Mutations in a nanobody designed against acyl-ACP thioesterase

The target is acyl-ACP thioesterase, or possibly one domain of it: MPKRDEGALAQRATYKAFHMVSTRWADNDQYGHINNAKFYEFVDSAVNAHLLIANALTESIGLVVDSGCRYTSSLKFPDVIEVGIKVDAIGTSSVTYGFAVFKRSVDVPAAIGHFVHVYVDAETRRPKPLPARLRSVVENLRAG

The starting nanobody, numbered sequentially rather than by an antibody scheme: EVQLVESGGGLVQAGGSLRLSCVASGIILDGRFLAWYRQPPGNERDWVATILFNLTNYADSVKGRFTVSRDNAKNTLYLQMNSLEPEDTATYYCWDKLTLIWGQGTLVTVSS

Computed backbone of the complex, before any changes:
Amino acid sequence: MPKRDEGALAQRATYKAFHMVSTRWADNDQYGHINNAKFYEFVDSAVNAHLLIANALTESIGLVVDSGCRYTSSLKFPDVIEVGIKVDAIGTSSVTYGFAVFKRSVDVPAAIGHFVHVYVDAETRRPKPLPARLRSVVENLRAG
Amino acid sequence: EVQLVESGGGLVQAGGSLRLSCVASGIILDGRFLAWYRQPPGNERDWVATILFNLTNYADSVKGRFTVSRDNAKNTLYLQMNSLEPEDTATYYCWDKLTLIWGQGTLVTVSS
């Protein structure tokens, strides 16, 4: 059962939306490669850009409460990155995103992973039920 | 030791304009999810505007009057506020999503 998910997770067709993220000179570490911590920033940016374009972030903001990522190749400035996203689960206040990070024009992902956002009030950080627009947008990203 | 420091607040007549600045240290603002919030006297903090890359979004109450922008060379976030109304009176805060850090706030008072 688990192996089917991993094989499919490497395919671009598995993801419902793609967002380009430009790398920056400051993203490279002292060895000329992008630090693994930066991958989470790229994916968070791609998800937030998708939701912001859809006007889905007016009432709440998603905070990462869990994540995991498997890396298969390195990235560096000035690589252009495409982040594929999909939604694997939707809770009352949470959304589980699946993602893959691709170097542009390369079909094999550099990283595959997941992100769990809990949607909260920005000031209090307390969870809130997903607003209707946010729920609609993430429903359109469900894998299937 | 990330710091966000707002400035540019003050007393202004209704119909006037102000530009707020939020200078960051300890982080580079380029490409970050940044927002302005405001807290009217005796009320909760309300969302005003968001910027991520070149994408912006605004609360309905400020659309067409306020503009958020970023100057990467100065590592500074701006809020240009035009056609100010007494209801815009509030302490304005900048906020960085990744670090969850708030600035100290700058008070804007709009007199009628």

All structures and binding outcomes here are computed predictions, and none is measured in an assay.

(1) The first variant has asparagine in place of Gly31 in CDR1 and glycine in place of Asn57 in CDR2. In the starting design, Gly31 grazes the target's Ser45, and Asn57 hydrogen bonds to the target's Asn55. With these mutations, the binder is predicted to bind the target far less avidly. No reliable binding arrangement emerges. Glycine cannot supply a side-chain hydrogen bond, and asparagine may crowd the space at position 31, so either could be responsible. The starting design remains the current lead.

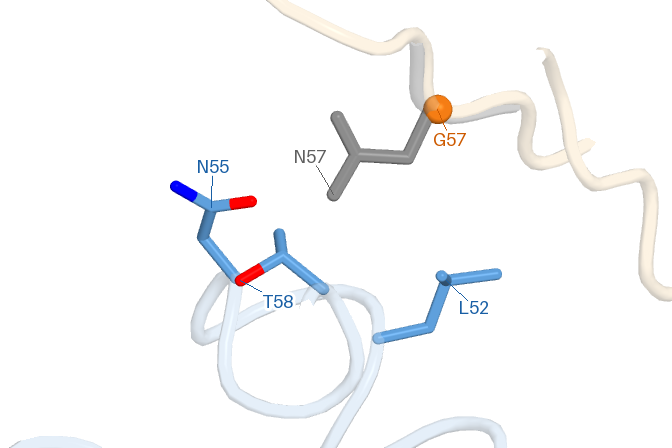
Glycine in place of Asn57, overlaid on the earlier pose near target Leu52, Asn55 and Thr58, with old side chains gray, new ones orange and target residues blue. Throughout, dashed lines are the polar contacts of just the one model drawn; the text counts only contacts that most of the models share.

(2) This variant has tyrosine in place of Phe33 in CDR1 and aspartate in place of Leu98 in CDR3. Phe33 rests against the target's Asn48, Leu57 and Ile61, and Leu98 against its Glu41. The pair is expected to leave the binder binding much less tightly, and it is not retained. The binder's position on the target becomes uncertain. Tyrosine may push a hydroxyl into a largely nonpolar patch, while aspartate would bring a negative charge toward the like charge of Glu41.

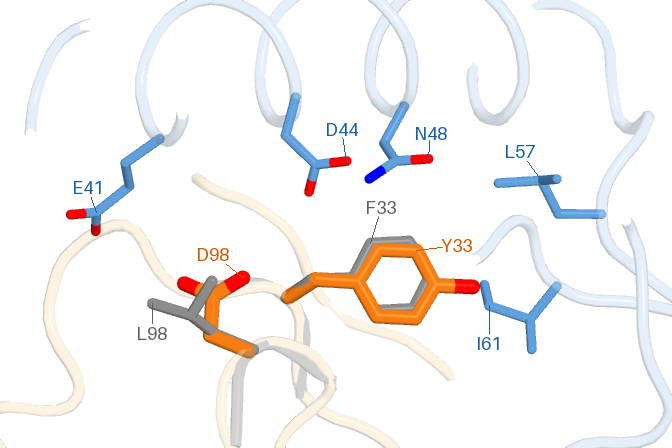
Tyrosine in place of Phe33 and aspartate in place of Leu98, overlaid on the earlier pose near target Glu41, Asn48, Leu57 and Ile61.

(3) Both mutations lie in CDR3: arginine in place of Leu98 and tyrosine in place of Leu100. Leu98 touches the target's Glu41, while Leu100 lies against its Arg125 and hydrogen bonds to it through the backbone. The variant shows greatly reduced predicted binding, and the current lead stands. Its contacts cannot be assigned with confidence. Arginine should suit a nearby glutamate, which casts suspicion on the bulky ring at position 100, but this variant does not separate the two effects.

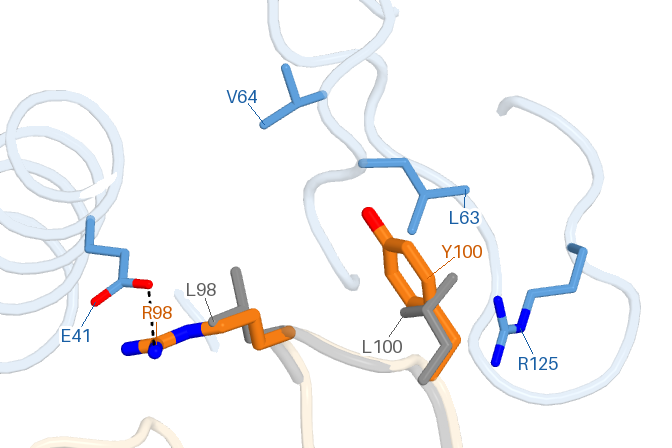
Arginine in place of Leu98 and tyrosine in place of Leu100, with target Glu41, Leu63, Val64 and Arg125.

(4) This variant has leucine in place of Phe53 in CDR2 and arginine in place of Lys97 in CDR3. Phe53 leans on the target's Ser45. Lys97 forms a salt bridge with the target's Asp44, lies along Ile61 and hydrogen bonds to the backbone of Gly62. With these mutations, the binder is predicted to bind more avidly, and the variant becomes the current lead. Leu53 has no persistent target contact, and Arg97 keeps all three of the lysine's interactions, so the contacts alone do not explain the gain. Arginine's broad guanidinium group may better span a helix carboxylate and a strand carbonyl, although a contribution from Leu53 cannot be excluded.

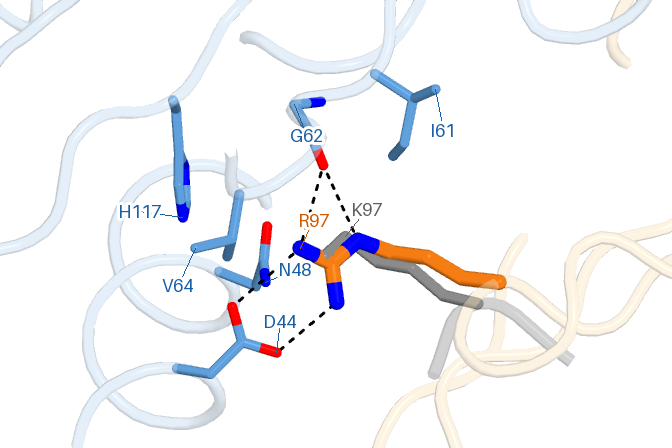
Arginine in place of Lys97, with target Asp44, Asn48, Ile61 and Gly62.

(5) CDR3 receives leucine in place of Arg97 and proline in place of Leu100. In the current lead, Arg97 engages the target's Asp44, Ile61 and Gly62, and Leu100 rests on its Arg125. As modelled, these mutations leave the binder binding far less tightly, and both are dropped. No dependable complex is predicted. Leucine can form neither the salt bridge nor the side-chain hydrogen bond, and proline, which restricts the backbone and has no amide hydrogen, may distort the loop.

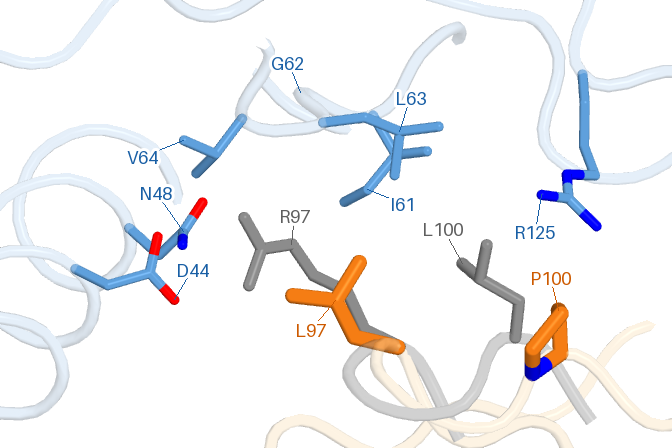
Leucine in place of Arg97 and proline in place of Leu100, overlaid on the earlier pose near target Asp44, Ile61, Gly62 and Arg125.

(6) This variant has tyrosine in place of Asn57 and asparagine in place of Arg97. Asn57 now touches the target's Leu52 and hydrogen bonds to both that residue's backbone and Asn55, while Arg97 pairs with the target's Asp44 and contacts Ile61 and Gly62. Predicted binding is sharply reduced, so the current lead is kept. The binder has no well-defined placement. Asparagine at position 97 is neutral and probably too short to reach both polar partners, and tyrosine is unlikely to reproduce the compact hydrogen bonding at position 57.

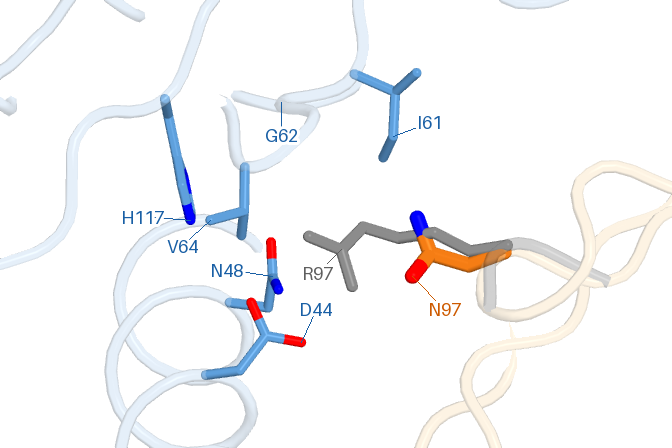
Asparagine in place of Arg97, overlaid on the earlier pose near target Asp44, Ile61 and Gly62.

(7) The mutations are valine in place of Thr50 in CDR2 and methionine in place of Leu100. Thr50 sits against the target's Leu52, and Leu100 against its Arg125. With this pair, the binder is expected to bind much less avidly, and neither mutation is carried forward. The predicted docking is unreliable, and the known contacts offer no clear reason, since both changes are conservative. Loss of the threonine hydroxyl or the greater flexibility of methionine might matter.

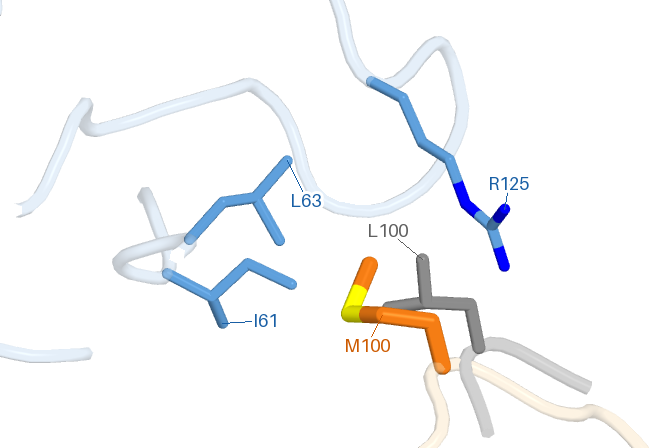
Methionine in place of Leu100, with target Ile61, Leu63 and Arg125.

(8) Two earlier mutations are combined: tyrosine in place of Phe33 and asparagine in place of Arg97. Phe33 covers the target's Asn48, Leu57 and Ile61, and Arg97 also touches Ile61 while bonding to Asp44 and Gly62. The combination is predicted to leave the binder binding far less tightly, and the current lead is unchanged. No credible arrangement is found. Two of the residues that meet Ile61 are altered and the charge opposite Asp44 is removed, which plausibly disrupts the core of the interface.

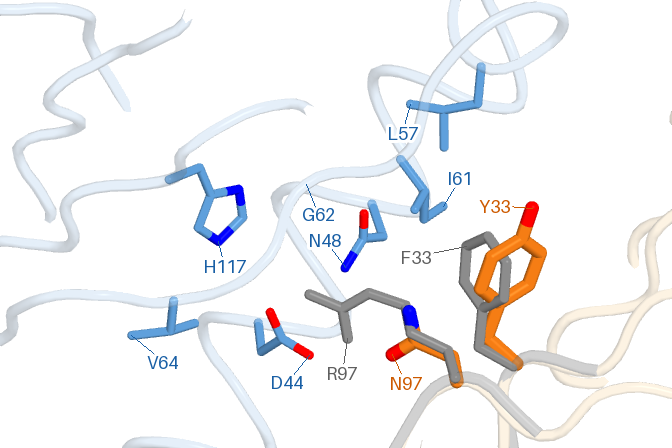
Tyrosine in place of Phe33 and asparagine in place of Arg97, overlaid on the earlier pose near target Asp44, Asn48, Leu57, Ile61 and Gly62.

(9) This variant has threonine in place of Leu34 in CDR1 and arginine in place of Leu98. Neither leucine makes lasting contact with the target in the current lead. The variant shows improved predicted binding and becomes the current lead. Arg98 forms a salt bridge with the target's Glu41, while Thr34 still has no regular target contact. The new charge pair is the likeliest cause, though Thr34 could act indirectly. Arg98 also appears in variant 3, so the loss there may stem from Tyr100 or from the different sequence background.

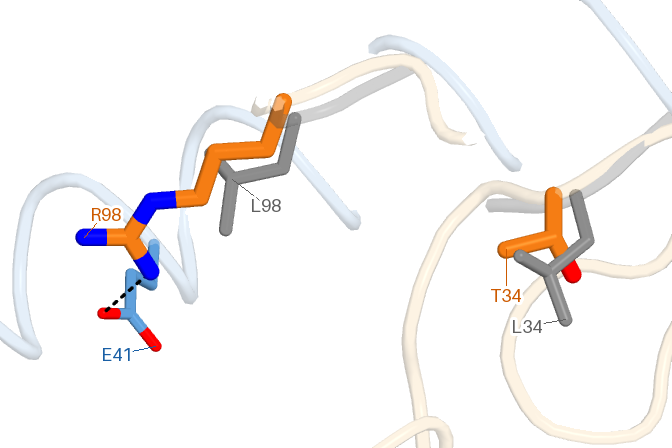
Threonine in place of Leu34 and arginine in place of Leu98, with target Glu41.

(10) The binder receives asparagine in place of both Gly31 and Thr50. Gly31 now only brushes the target's Arg24, and Thr50 touches its Leu52. With these mutations, the binder is predicted to bind far less avidly, and they are set aside. The complex cannot be modelled with confidence. A polar amide may fit poorly against leucine, but nonpolar valine fares no better in variant 7, so polarity alone is an incomplete explanation. Asn31, shared with variant 1, could instead disturb the shape of CDR1.

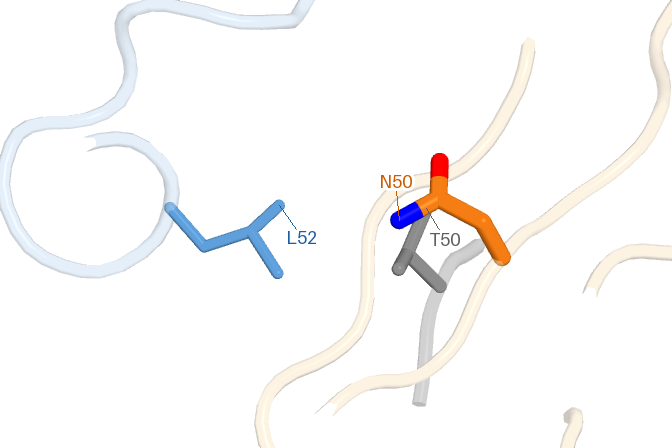
Asparagine in place of Thr50, with target Leu52.

(11) This variant has isoleucine in place of Leu55 in CDR2 and asparagine in place of Arg98. Leu55 nestles against Ala49 and Ile53 on a target helix, and Arg98 pairs with the target's Glu41. The mutations are expected to leave the binder binding much less tightly, and the current lead stays. No trustworthy contacts are obtained. Asparagine gives up the salt bridge, but earlier leads dock without it, so isoleucine's branching near the backbone may also hinder the fit.

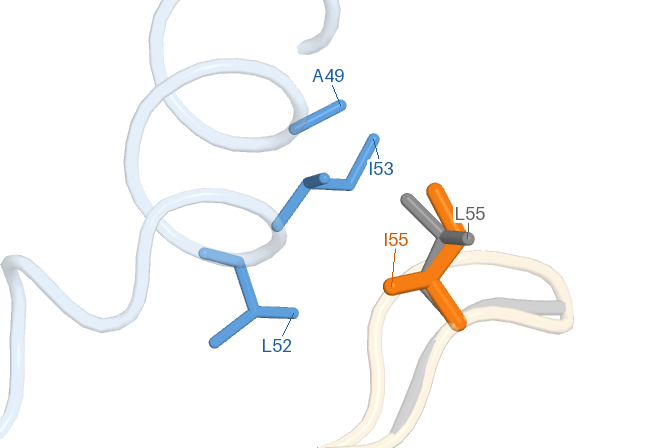
Isoleucine in place of Leu55, overlaid on the earlier pose near target Ala49, Leu52 and Ile53.

(12) The mutations are histidine in place of the binder's Leu52 in CDR2 and serine in place of Arg97. This leucine contacts the target's Asn48 and Ala49, while Arg97 links its Asp44, Ile61 and Gly62. The variant shows a large fall in predicted binding and is discarded. Its orientation on the target is unresolved. Serine lacks both the reach and the charge of arginine, consistent with the other neutral replacements at position 97, and a polar ring may fit the helix surface less well than leucine.

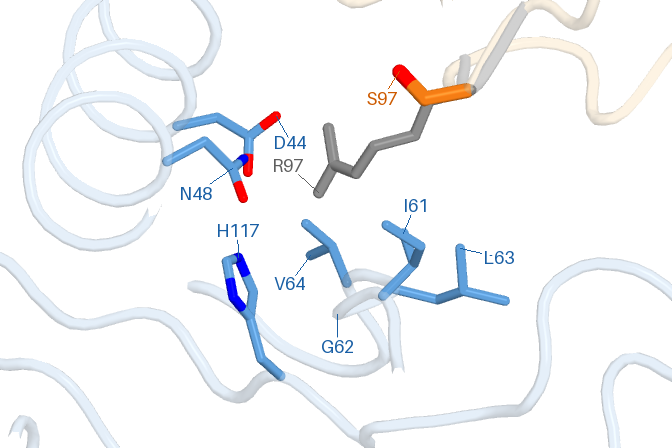
Serine in place of Arg97, overlaid on the earlier pose near target Asp44, Ile61 and Gly62.

(13) This variant has tyrosine in place of Phe33 and phenylalanine in place of the binder's Leu52. Both original residues touch the target's Asn48, with Phe33 also meeting Leu57 and Ile61, and the leucine meeting Ala49. With both enlarged, the binder is computed to bind far less avidly, so the current lead is retained. Again, no convincing complex forms in the prediction. Crowding around Asn48 is a plausible cause. Tyr33 accompanies a large loss with three different partners, which implicates it without isolating it.

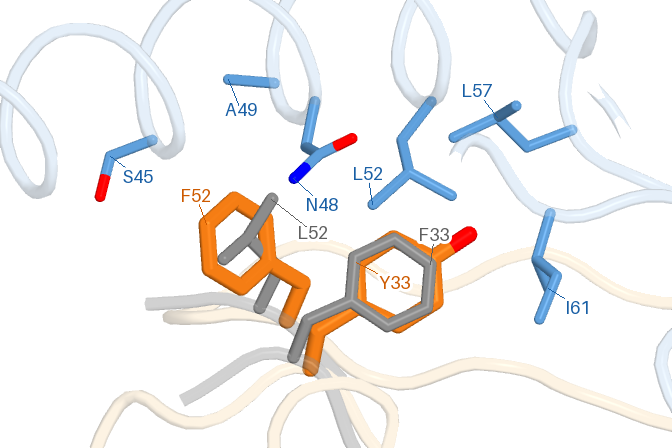
Tyrosine in place of Phe33 and phenylalanine in place of binder Leu52, with target Asn48, Ala49, Leu57 and Ile61.

(14) The binder receives glutamine in place of Asp30 in CDR1 and leucine in place of Asn57. Asp30 makes only glancing contact with the target's Arg24, whereas Asn57 hydrogen bonds to its Asn55 and the backbone of its Leu52. As modelled, the pair leaves the binder binding far less tightly, and it is not adopted. The binder docks differently, with Gln30 making no consistent contact and the new leucine just reaching the target's Ala49. Losing the two hydrogen bonds may release CDR2 from its position.

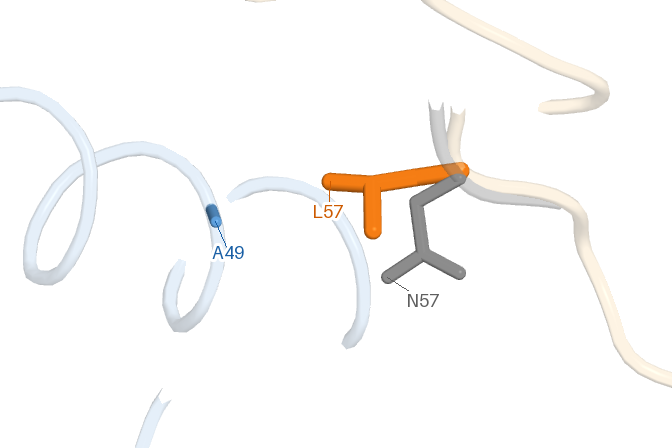
Leucine in place of Asn57 near target Ala49, with the earlier binder overlaid on the new pose.

(15) This variant has tyrosine in place of Leu55 and leucine in place of Arg98. Leu55 rests on the target's Ala49 and Ile53, and Arg98 forms the salt bridge with its Glu41. Predicted binding is greatly reduced, and the current lead holds. Tyr55 touches the same two target residues, and Leu98 lies against Glu41 with no charge to complement it. The lost salt bridge probably contributes, though the larger ring may also fit less well.

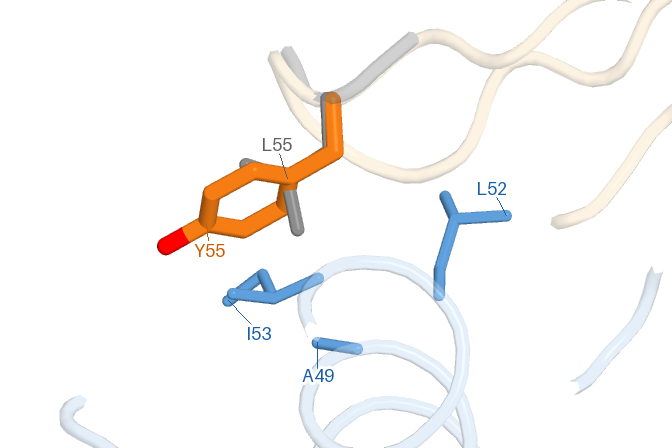
Tyrosine in place of Leu55, with target Ala49, Leu52 and Ile53.

The best design overall is variant 9, which carries Thr34, Leu53, Arg97 and Arg98. It is predicted to bind far better than the starting design, with moderate confidence in the interface.

Its sequence is: EVQLVESGGGLVQAGGSLRLSCVASGIILDGRFTAWYRQPPGNERDWVATILLNLTNYADSVKGRFTVSRDNAKNTLYLQMNSLEPEDTATYYCWDRRTLIWGQGTLVTVSS

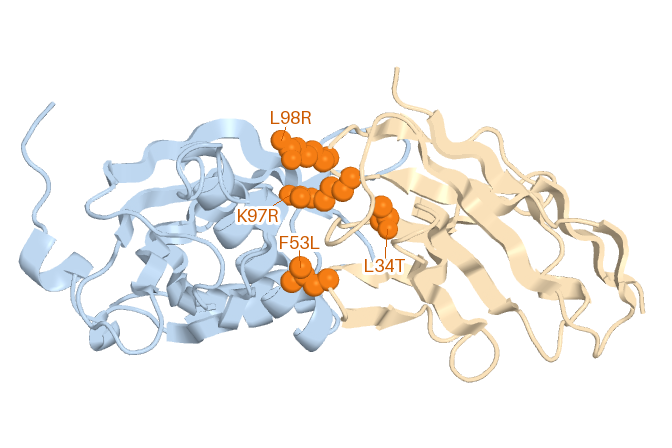
The final complex, with the target pale blue, the binder pale orange and side chains that differ from the start as orange spheres.

Against this target, the predictions favor long, positively charged side chains in CDR3 facing two acidic helix residues. The binder's Arg97 pairs with Asp44 while contacting Ile61 and the Gly62 backbone, and its Arg98 pairs with Glu41. They also favor keeping the binder's nonpolar contacts: Phe33 against the target's Asn48, Leu57 and Ile61, Leu52 and Leu55 along the target's helix, and Leu100 against Leu63 and Arg125. Binder position 57 appears to need a small amide that hydrogen bonds to the target's Asn55 and Leu52 backbone, and position 50 a threonine beside that same leucine. The binder's Trp95 and framework residues Tyr37, Arg45, Trp47 and Trp102 contact the target's Thr58, Ile61, Ala122 and Glu123, including a salt bridge from Arg45 to Glu123, but none of the five is varied.

The predictions disfavor neutral residues at binder position 97, neutral or acidic ones at 98, tyrosine at 33, asparagine at 31, rings at 52, 55 or 100, and replacement of Asn57. Even conservative changes at 50, 55 and 100 accompany large predicted losses. Because every variant carries two mutations, each of these preferences is an inference from paired changes.